Mutating a nanobody against an archaeal DUF371 protein

The target was a DUF371 domain-containing protein from Archaea: MEFVIHAKGHENVRALHKTTLEITKETYLTPRGDCIIGVSADKSMQDFPEEFKEKIRKSKRIIVEIEVEGIKDVVIGRGDERLILSHPTDIVIRKSDFICPRTLMIKANKGAKDINREIVEKLKNGANLTFRIIVE

The starting binder was a nanobody of 118 residues: QVQLQESGGGLVQPGGSLRLSCAASGSTFGLRSMGWYRQVPGKERELVATISFRGKTYFADSARGRFTISRGNAKNTVYLQMNNLKPEDTAVYYCWSVPWGDSNDDTWGQGTQVTVSS

Predicted starting complex, target first:
Amino acid sequence: MEFVIHAKGHENVRALHKTTLEITKETYLTPRGDCIIGVSADKSMQDFPEEFKEKIRKSKRIIVEIEVEGIKDVVIGRGDERLILSHPTDIVIRKSDFICPRTLMIKANKGAKDINREIVEKLKNGANLTFRIIVE
Amino acid sequence: QVQLQESGGGLVQPGGSLRLSCAASGSTFGLRSMGWYRQVPGKERELVATISFRGKTYFADSARGRFTISRGNAKNTVYLQMNNLKPEDTAVYYCWSVPWGDSNDDTWGQGTQVTVSS
């Protein structure tokens, strides 16, 4: 089962945060937001079908594919039964086990700093981003 | 570190109204997204309403048309006006807040009970 979100880069994308990675429906980004790789997302976790939310909560392996202009990067993490999955704008991947309304998945193998720098450079130039969430 | 204090919960008859308040204190400079989630015992917390750091509002379907969310003048307080309350609105209502751009400073309030019964 998968869910696809389209977002955009922004001139202020830095992707330097060590432990988190984020996309958001908000259009605003400053260099302070160094976990954010995509803005103007077309969907949020509010748009997840209920069965998709349940699969996320029960999954030991969630795959997020990030694609920009034909270049892919992959982030792998897990769900948790306590995930809320209803934040209206923000989607946060965490290397830690911290859970809040914005958390998509925990124990991820990558934060923003770990994303392919060629992807990050294209995002700084405003390239479109595909954010694909795959749950077994 | 930010601390959130809710107020305004209580017992109300069906069709009645309540106004919840949440005040953020501590490190409250700058813009924060704030909102309300609610929880019935034995279930996960669910969205009620949020207001983004730029003032855009979002509502769960169950709240749309009956509830409004607004910020106070200093932008460190958020209000949830709940009208035409129904028994299914009975829950603990939690304030939640995060500064924009900071992944590690999400904060929950302690919750305020809202009970709607005849």

Residues are numbered sequentially along each chain, not by an antibody scheme. The site consisted mostly of target loops: one stretch from Glu26 to Ile36, another around Ile84 and Pro88, and a third around Pro101 and Arg102, with Thr20 and Arg94 on nearby strands. The nanobody met them with its framework and its CDR2 and CDR3 loops. All structures and binding changes here were computed by a predictive model, not measured.

The first mutant combined T50M, W96E and S103E. Binder Thr50 had rested on target Pro88, and Trp96 on target His87, Pro101 and Arg102, while Ser103 hydrogen-bonded to target Thr20. The set was predicted to be tolerated, without a gain, so the start remained the running best. Met50 added target His87, but Glu96 had no steady partner and Glu103 only grazed target His17. The nanobody shifted, and its own Arg32 formed salt bridges with target Glu22 and Asp90, perhaps offsetting the losses.

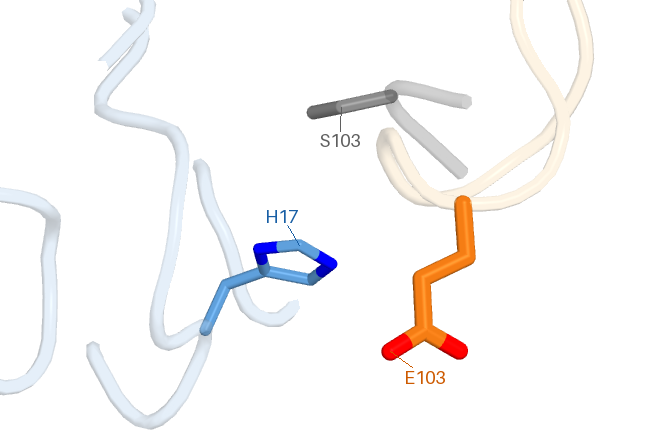
S103E near target His17, with the old binder laid onto the new pose, the old side chain gray, the new one orange and the target blue. Dashes in these pictures mark polar contacts in a single prediction; only those that persist from model to model count as bonds in the text.

Next came G101L, D102H and D106T, all in CDR3. Gly101 had brushed target Arg32 and Gly33, Asp102 had a backbone hydrogen bond to target Arg102, and Asp106 a salt bridge to that same arginine. Predicted binding was weaker, and the nanobody could not be placed reliably. Removing two negative charges beside an arginine may have contributed.

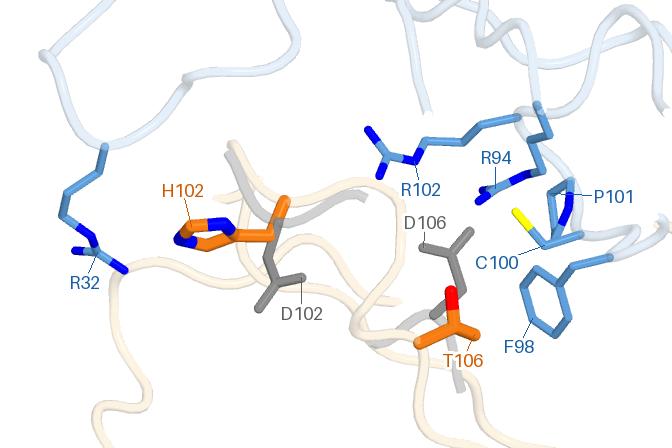
D106T and D102H with target Arg32, Phe98 and Arg102.

W100I changed a CDR3 tryptophan that lay against target Tyr28, Thr30 and Ile36. This mutation was expected to hurt. No dependable pose emerged, but a plausible reading is that a branched aliphatic side chain could not replace a broad, flat ring on this loop.

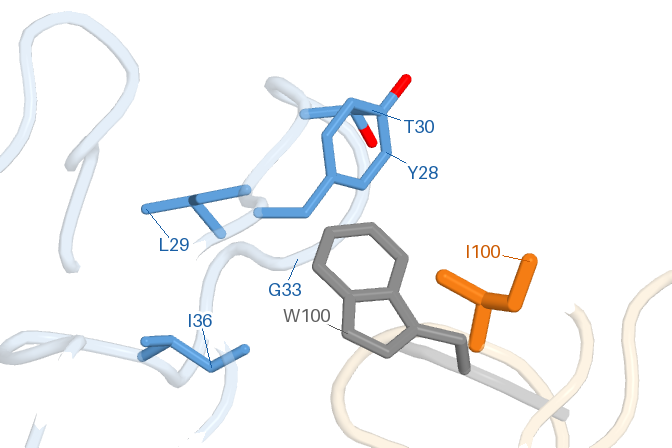
W100I with target Tyr28, Thr30 and Ile36.

Y58F, G101L and N104F followed. Tyr58 in CDR2 had leaned on target Pro88 and Thr89, while Gly101 and Asn104 made only glancing contacts, near target Gly33 and Thr20 respectively. The combination was predicted to be damaging and left the pose uncertain. Two bulkier hydrophobic residues may have crowded CDR3.

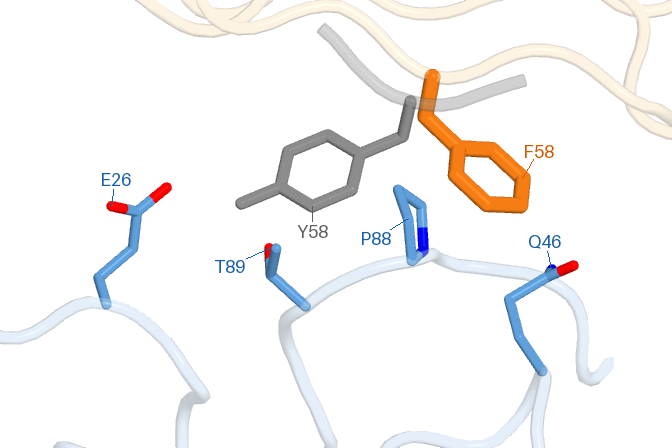
Y58F with target Glu26, Pro88 and Thr89.

Another mutant carried R54N, F59T and D106Q. Binder Arg54 and Asp106 had formed salt bridges with target Glu26 and Arg102 respectively, and Phe59 in CDR2 had skimmed target Gln46. Predicted binding weakened. Neutralizing the binder's side of both charge pairs is a possible cause, though there was no trustworthy structure to check.

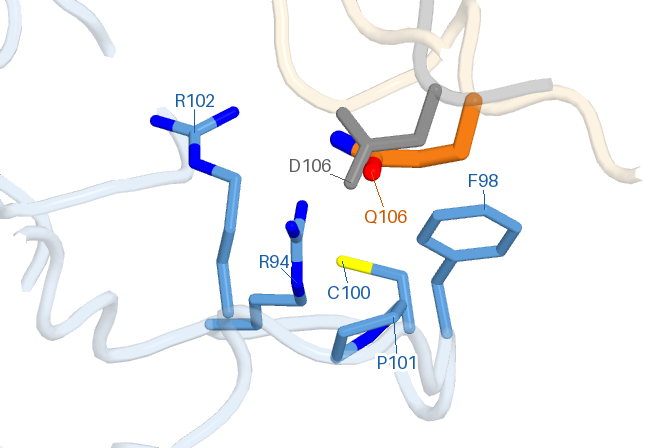
D106Q with target Phe98, Cys100 and Arg102.

W100Y returned to the tryptophan lying on target Tyr28, Thr30 and Ile36. It was predicted to be advantageous, and this mutant became the running best. Tyr100 sat against target Thr30, Arg32 and Gly33 and hydrogen-bonded to the backbone of Thr30. Tyrosine probably suited the loop because it kept an aromatic face while offering a hydroxyl to exposed backbone.

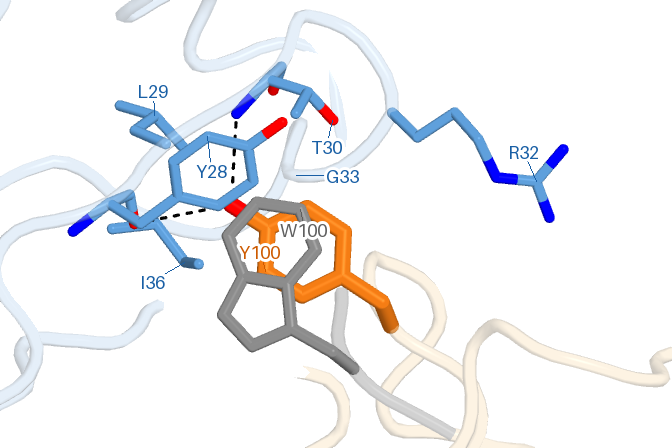
W100Y with target Tyr28, Thr30, Arg32 and Gly33.

On that background, D102R reversed the charge of a binder aspartate that now had no steady target contact. Predicted binding was about the same, and the mutation was not kept. The new arginine lay near target Arg32 without an evident penalty for the like charges, perhaps because both could move in solvent.

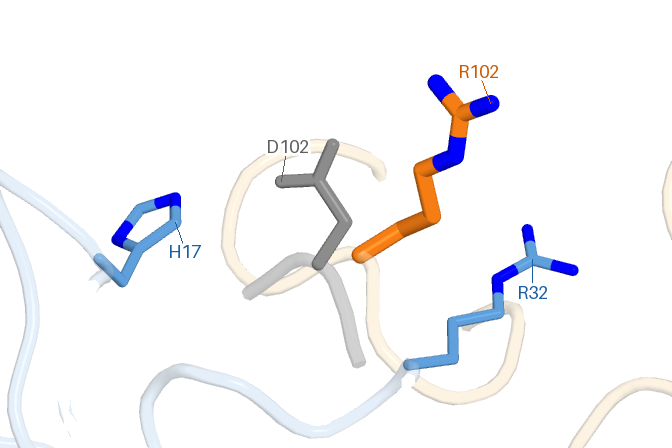
D102R with target His17 and Arg32.

L31Y, V98Y and Y100L were tried together. Leu31 in CDR1 had lightly touched target Arg32, Val98 had rested on target Arg102, and Tyr100 held its bond to target Thr30. These mutations were expected to hurt, and the model found no convincing arrangement. Leucine lacks both the ring and the hydroxyl of Tyr100, although either new tyrosine could also have interfered.

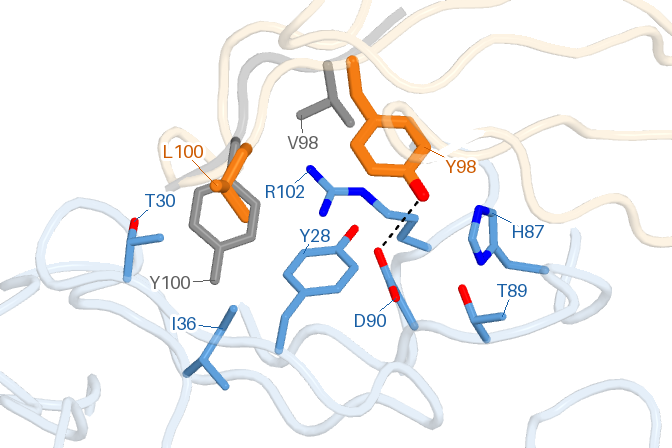
Y100L and V98Y with target Tyr28, Thr30 and Arg102.

The next mutant joined T50L, Y58F and Y100K. Thr50 had touched target Pro88, while Tyr58 and Tyr100 hydrogen-bonded to target Glu26 and Thr30 respectively. The result was weaker predicted binding. Leu50 reached target His87 and Pro88, and Phe58 stayed on target Pro88 and Thr89, but Lys100 lay only against target Tyr28. Both tyrosine hydrogen bonds were gone, which may explain the decline.

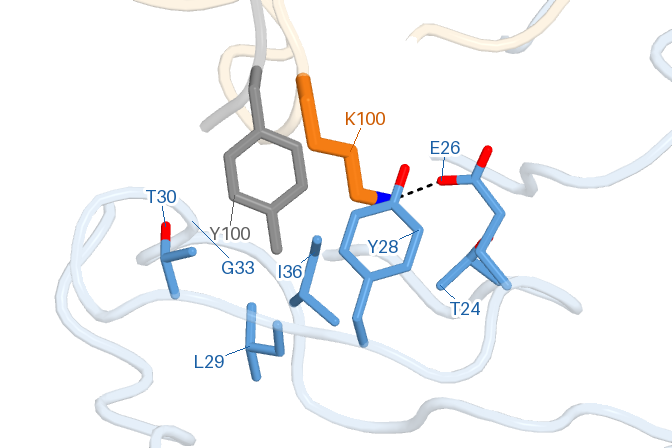
Y100K with target Tyr28, Thr30 and Ile36.

T50L then appeared with K56S and Y100D. Thr50 and Tyr100 had the same partners as before, and Lys56 in CDR2 only just reached target Glu26. The trio was predicted to be damaging, with no reliable pose. A short, charged aspartate seems unlikely to cover the surface that the tyrosine ring did.

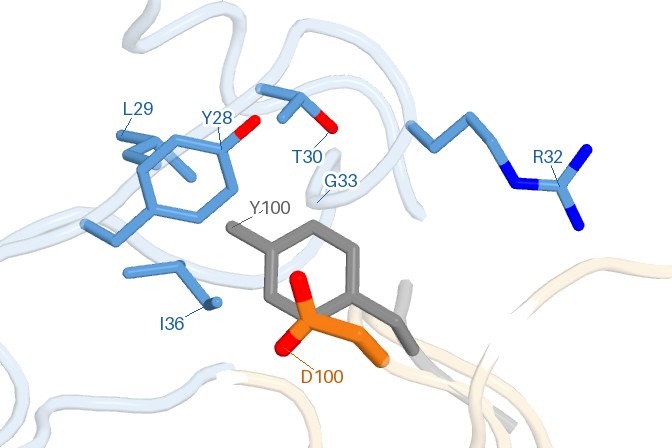
Y100D with target Tyr28, Thr30 and Arg32, the mutant laid onto the earlier design's pose.

V98K, Y100W and S103A altered CDR3 residues that had contacted target Arg102, Thr30 and Thr20 respectively. Together they were expected to hurt. Lys98 gained salt bridges to target Glu22 and Asp90 but sat close to the positive target Arg102, while Ala103 stayed on target Thr20. Trp100 covered the loop without tyrosine's bond to target Thr30, consistent with the earlier preference for tyrosine.

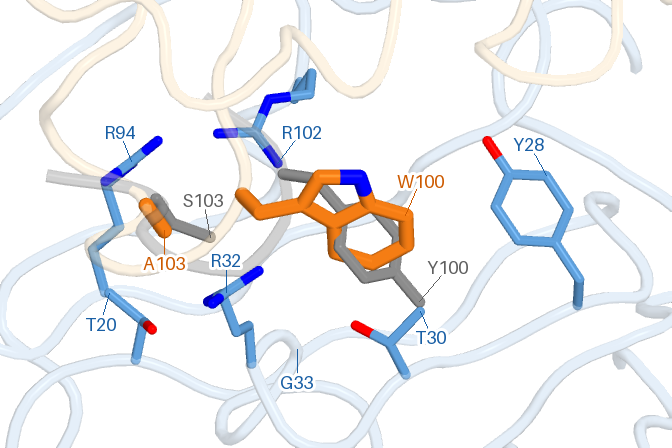
Y100W and S103A with target Thr20, Tyr28, Thr30 and Arg94.

Y100T changed only the tyrosine lying on target Thr30, Arg32 and Gly33. Predicted binding was far weaker, and the pose was unresolved. A hydroxyl on a short side chain was apparently no substitute for one on a ring. Taken with W100I, this suggests that the position needed aromatic size and shape.

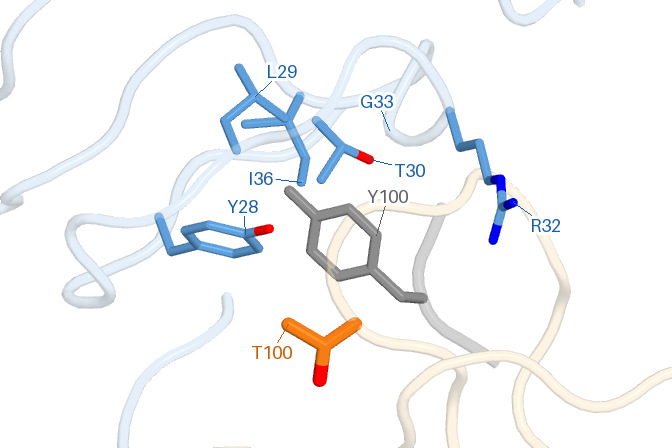
Y100T with target Thr30, Arg32 and Gly33.

V98A, P99S and G101Q changed the neighbors of Tyr100. Val98 had leaned on target Arg102, Pro99 had no steady partner, and Gly101 had only grazed target Arg32 and Gly33. Predicted binding was far stronger, and all three entered the running best. Gln101 settled against target Leu29, Gly33 and Ile36 and hydrogen-bonded to both the backbone and side chain of target Thr30. Ala98 scarcely reached target Arg102, but Ser99 made a backbone hydrogen bond to it. Tyr100 gave up its hold on target Thr30, and binder Leu31 gained target Tyr28. Glutamine's amide, which can both donate and accept hydrogen bonds, looks well matched to this loop, and removing proline may have freed the backbone. Their separate contributions are unknown.

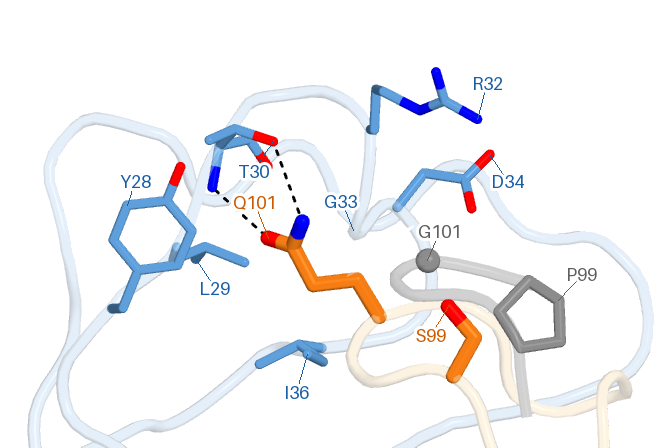
G101Q and P99S with target Leu29, Thr30, Gly33 and Ile36.

T57E, D102R and S103P came next. Thr57 in CDR2 had no steady contact, Asp102 had a backbone hydrogen bond to target Arg102, and Ser103 bonded to target Thr20 and Arg94. This set was expected to help and became the running best. Pro103 nestled against target His17, Thr20 and Cys35 and kept the backbone bond to target Arg94. The binder's new Arg102 retained the backbone bond to the target's Arg102, which also gained a salt bridge from binder Asp105. Glu57 found no lasting partner. Proline may have steadied CDR3 in a useful shape, though it was not tested alone.

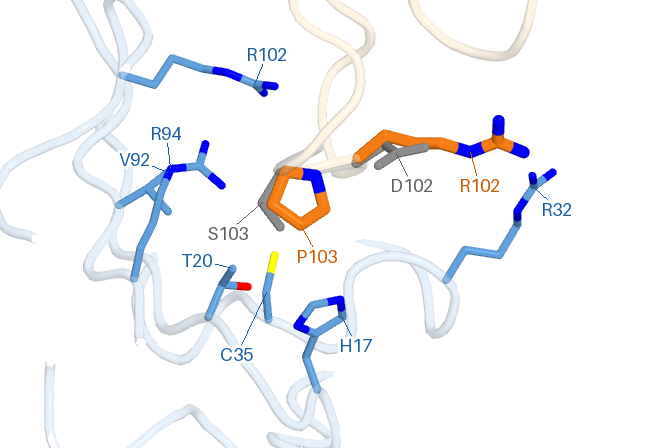
S103P and D102R with target His17, Thr20, Arg32 and Cys35.

The following mutant carried F53L, F59G and Q101N. Phe53 in CDR2 had covered target Glu26 and Tyr28, Phe59 had a backbone bond to target Gln46, and Gln101 bonded to target Thr30. The changes were predicted to be severely damaging. Leu53 kept only target Tyr28, Gly59 lost the backbone bond, and Asn101 lay against target Arg32 with no bonds to Thr30. Asparagine is one carbon shorter than glutamine and may have lacked the reach, although the CDR2 losses could matter as much.

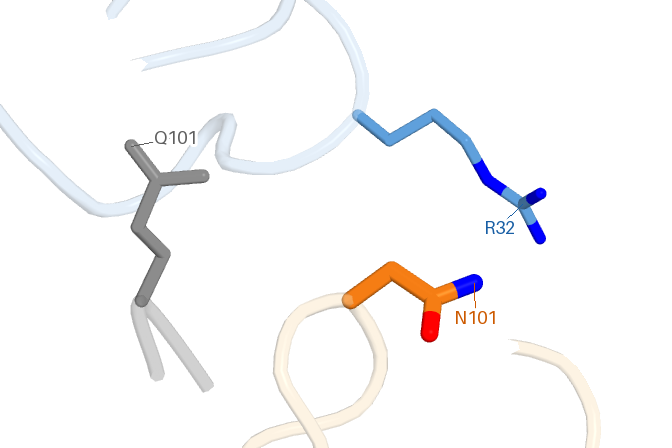
Q101N with target Arg32, the old binder laid onto the new pose.

Y58F, S99D and P103A were then combined. Tyr58 had rested on target Pro88 and Thr89, Ser99 had its backbone bond to target Arg102, and Pro103 touched target His17, Thr20 and Cys35. Predicted binding weakened sharply. Phe58 kept the same partners, but Asp99 paired with target Arg32 instead, Ala103 lost target His17, and binder Asp105 lost its salt bridge. The new charge pair may have drawn a more flexible CDR3 out of position.

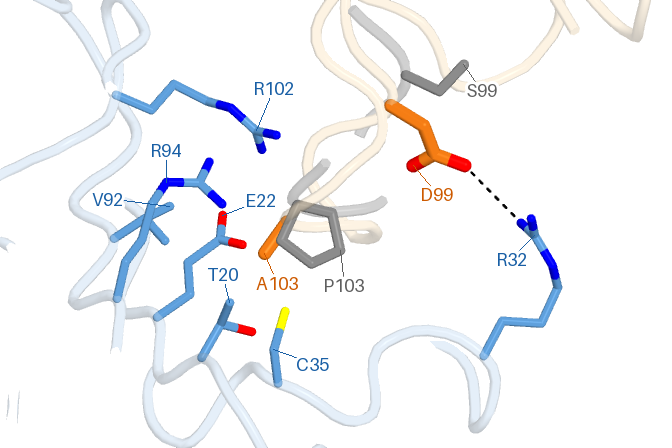
P103A and S99D with target Thr20, Arg32, Cys35 and Arg102.

P103F replaced just the proline seated on target His17, Thr20 and Cys35. It was expected to hurt greatly. Phe103 kept target His17, Thr20 and the backbone bond to Arg94 but lost Cys35, and framework Glu44 lost its salt bridge to target Arg57. The local contacts hardly explain so large an effect. Losing proline's rigidity or adding bulk may have changed how the whole nanobody sat.

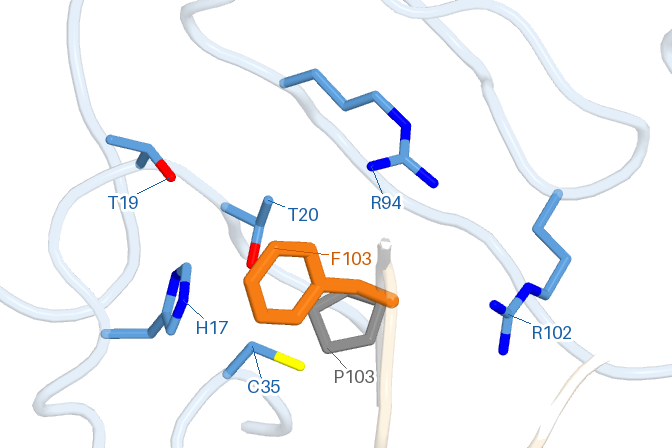
P103F with target His17, Thr20, Cys35 and Arg94.

S99E, Y100D and P103V also fell within CDR3. Ser99 and Pro103 had the contacts just described, while Tyr100 by now lay across target Thr24, Glu26, Tyr28 and Ile36 and bonded to the backbone of Tyr28. The mutant was predicted to be highly damaging. Glu99 paired with target Arg32, Asp100 contacted only target Tyr28, and Val103 traded target His17 for Val92. The new salt bridge probably could not repay the loss of the aromatic surface and the proline.

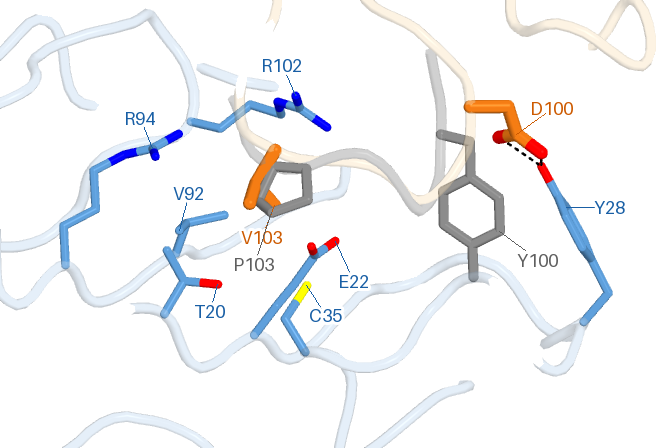
P103V and Y100D with target Thr20, Tyr28, Cys35 and Val92.

The best design overall carried T57E, V98A, P99S, W100Y, G101Q, D102R and S103P, with a confidently modelled interface and far stronger predicted binding than the start.

Its sequence was: QVQLQESGGGLVQPGGSLRLSCAASGSTFGLRSMGWYRQVPGKERELVATISFRGKEYFADSARGRFTISRGNAKNTVYLQMNNLKPEDTAVYYCWSASYQRPNDDTWGQGTQVTVSS

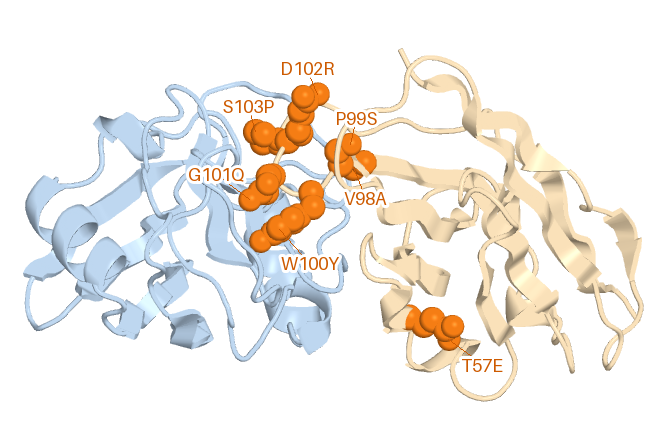
The whole final complex, with the target pale blue, the binder pale orange and side chains that differ from the start as orange spheres.

Against this target, the predictions favor a CDR3 with an aromatic residue at position 100, preferably tyrosine, beside target Tyr28. Single mutations support that choice most directly. They also favor glutamine at 101 to hydrogen-bond with target Thr30 and small residues at 98 and 99, though these arrived as a group, and a compact proline at 103 against target His17, Thr20 and Cys35. Binder position 102 accepted either charge.

Around that core, the favored design placed Asp105 and Asp106 against target Arg102. Its aromatic Tyr37, Tyr58, Trp96 and Trp108 covered the patch formed by target Ile84, His87, Pro88 and Pro101, although none was tested alone. The predictions argue against non-aromatic residues at 100 and phenylalanine in place of Pro103. More tentatively, they discourage shortening Gln101, neutralizing Asp106 or putting an acid at 99, even where it gains a salt bridge.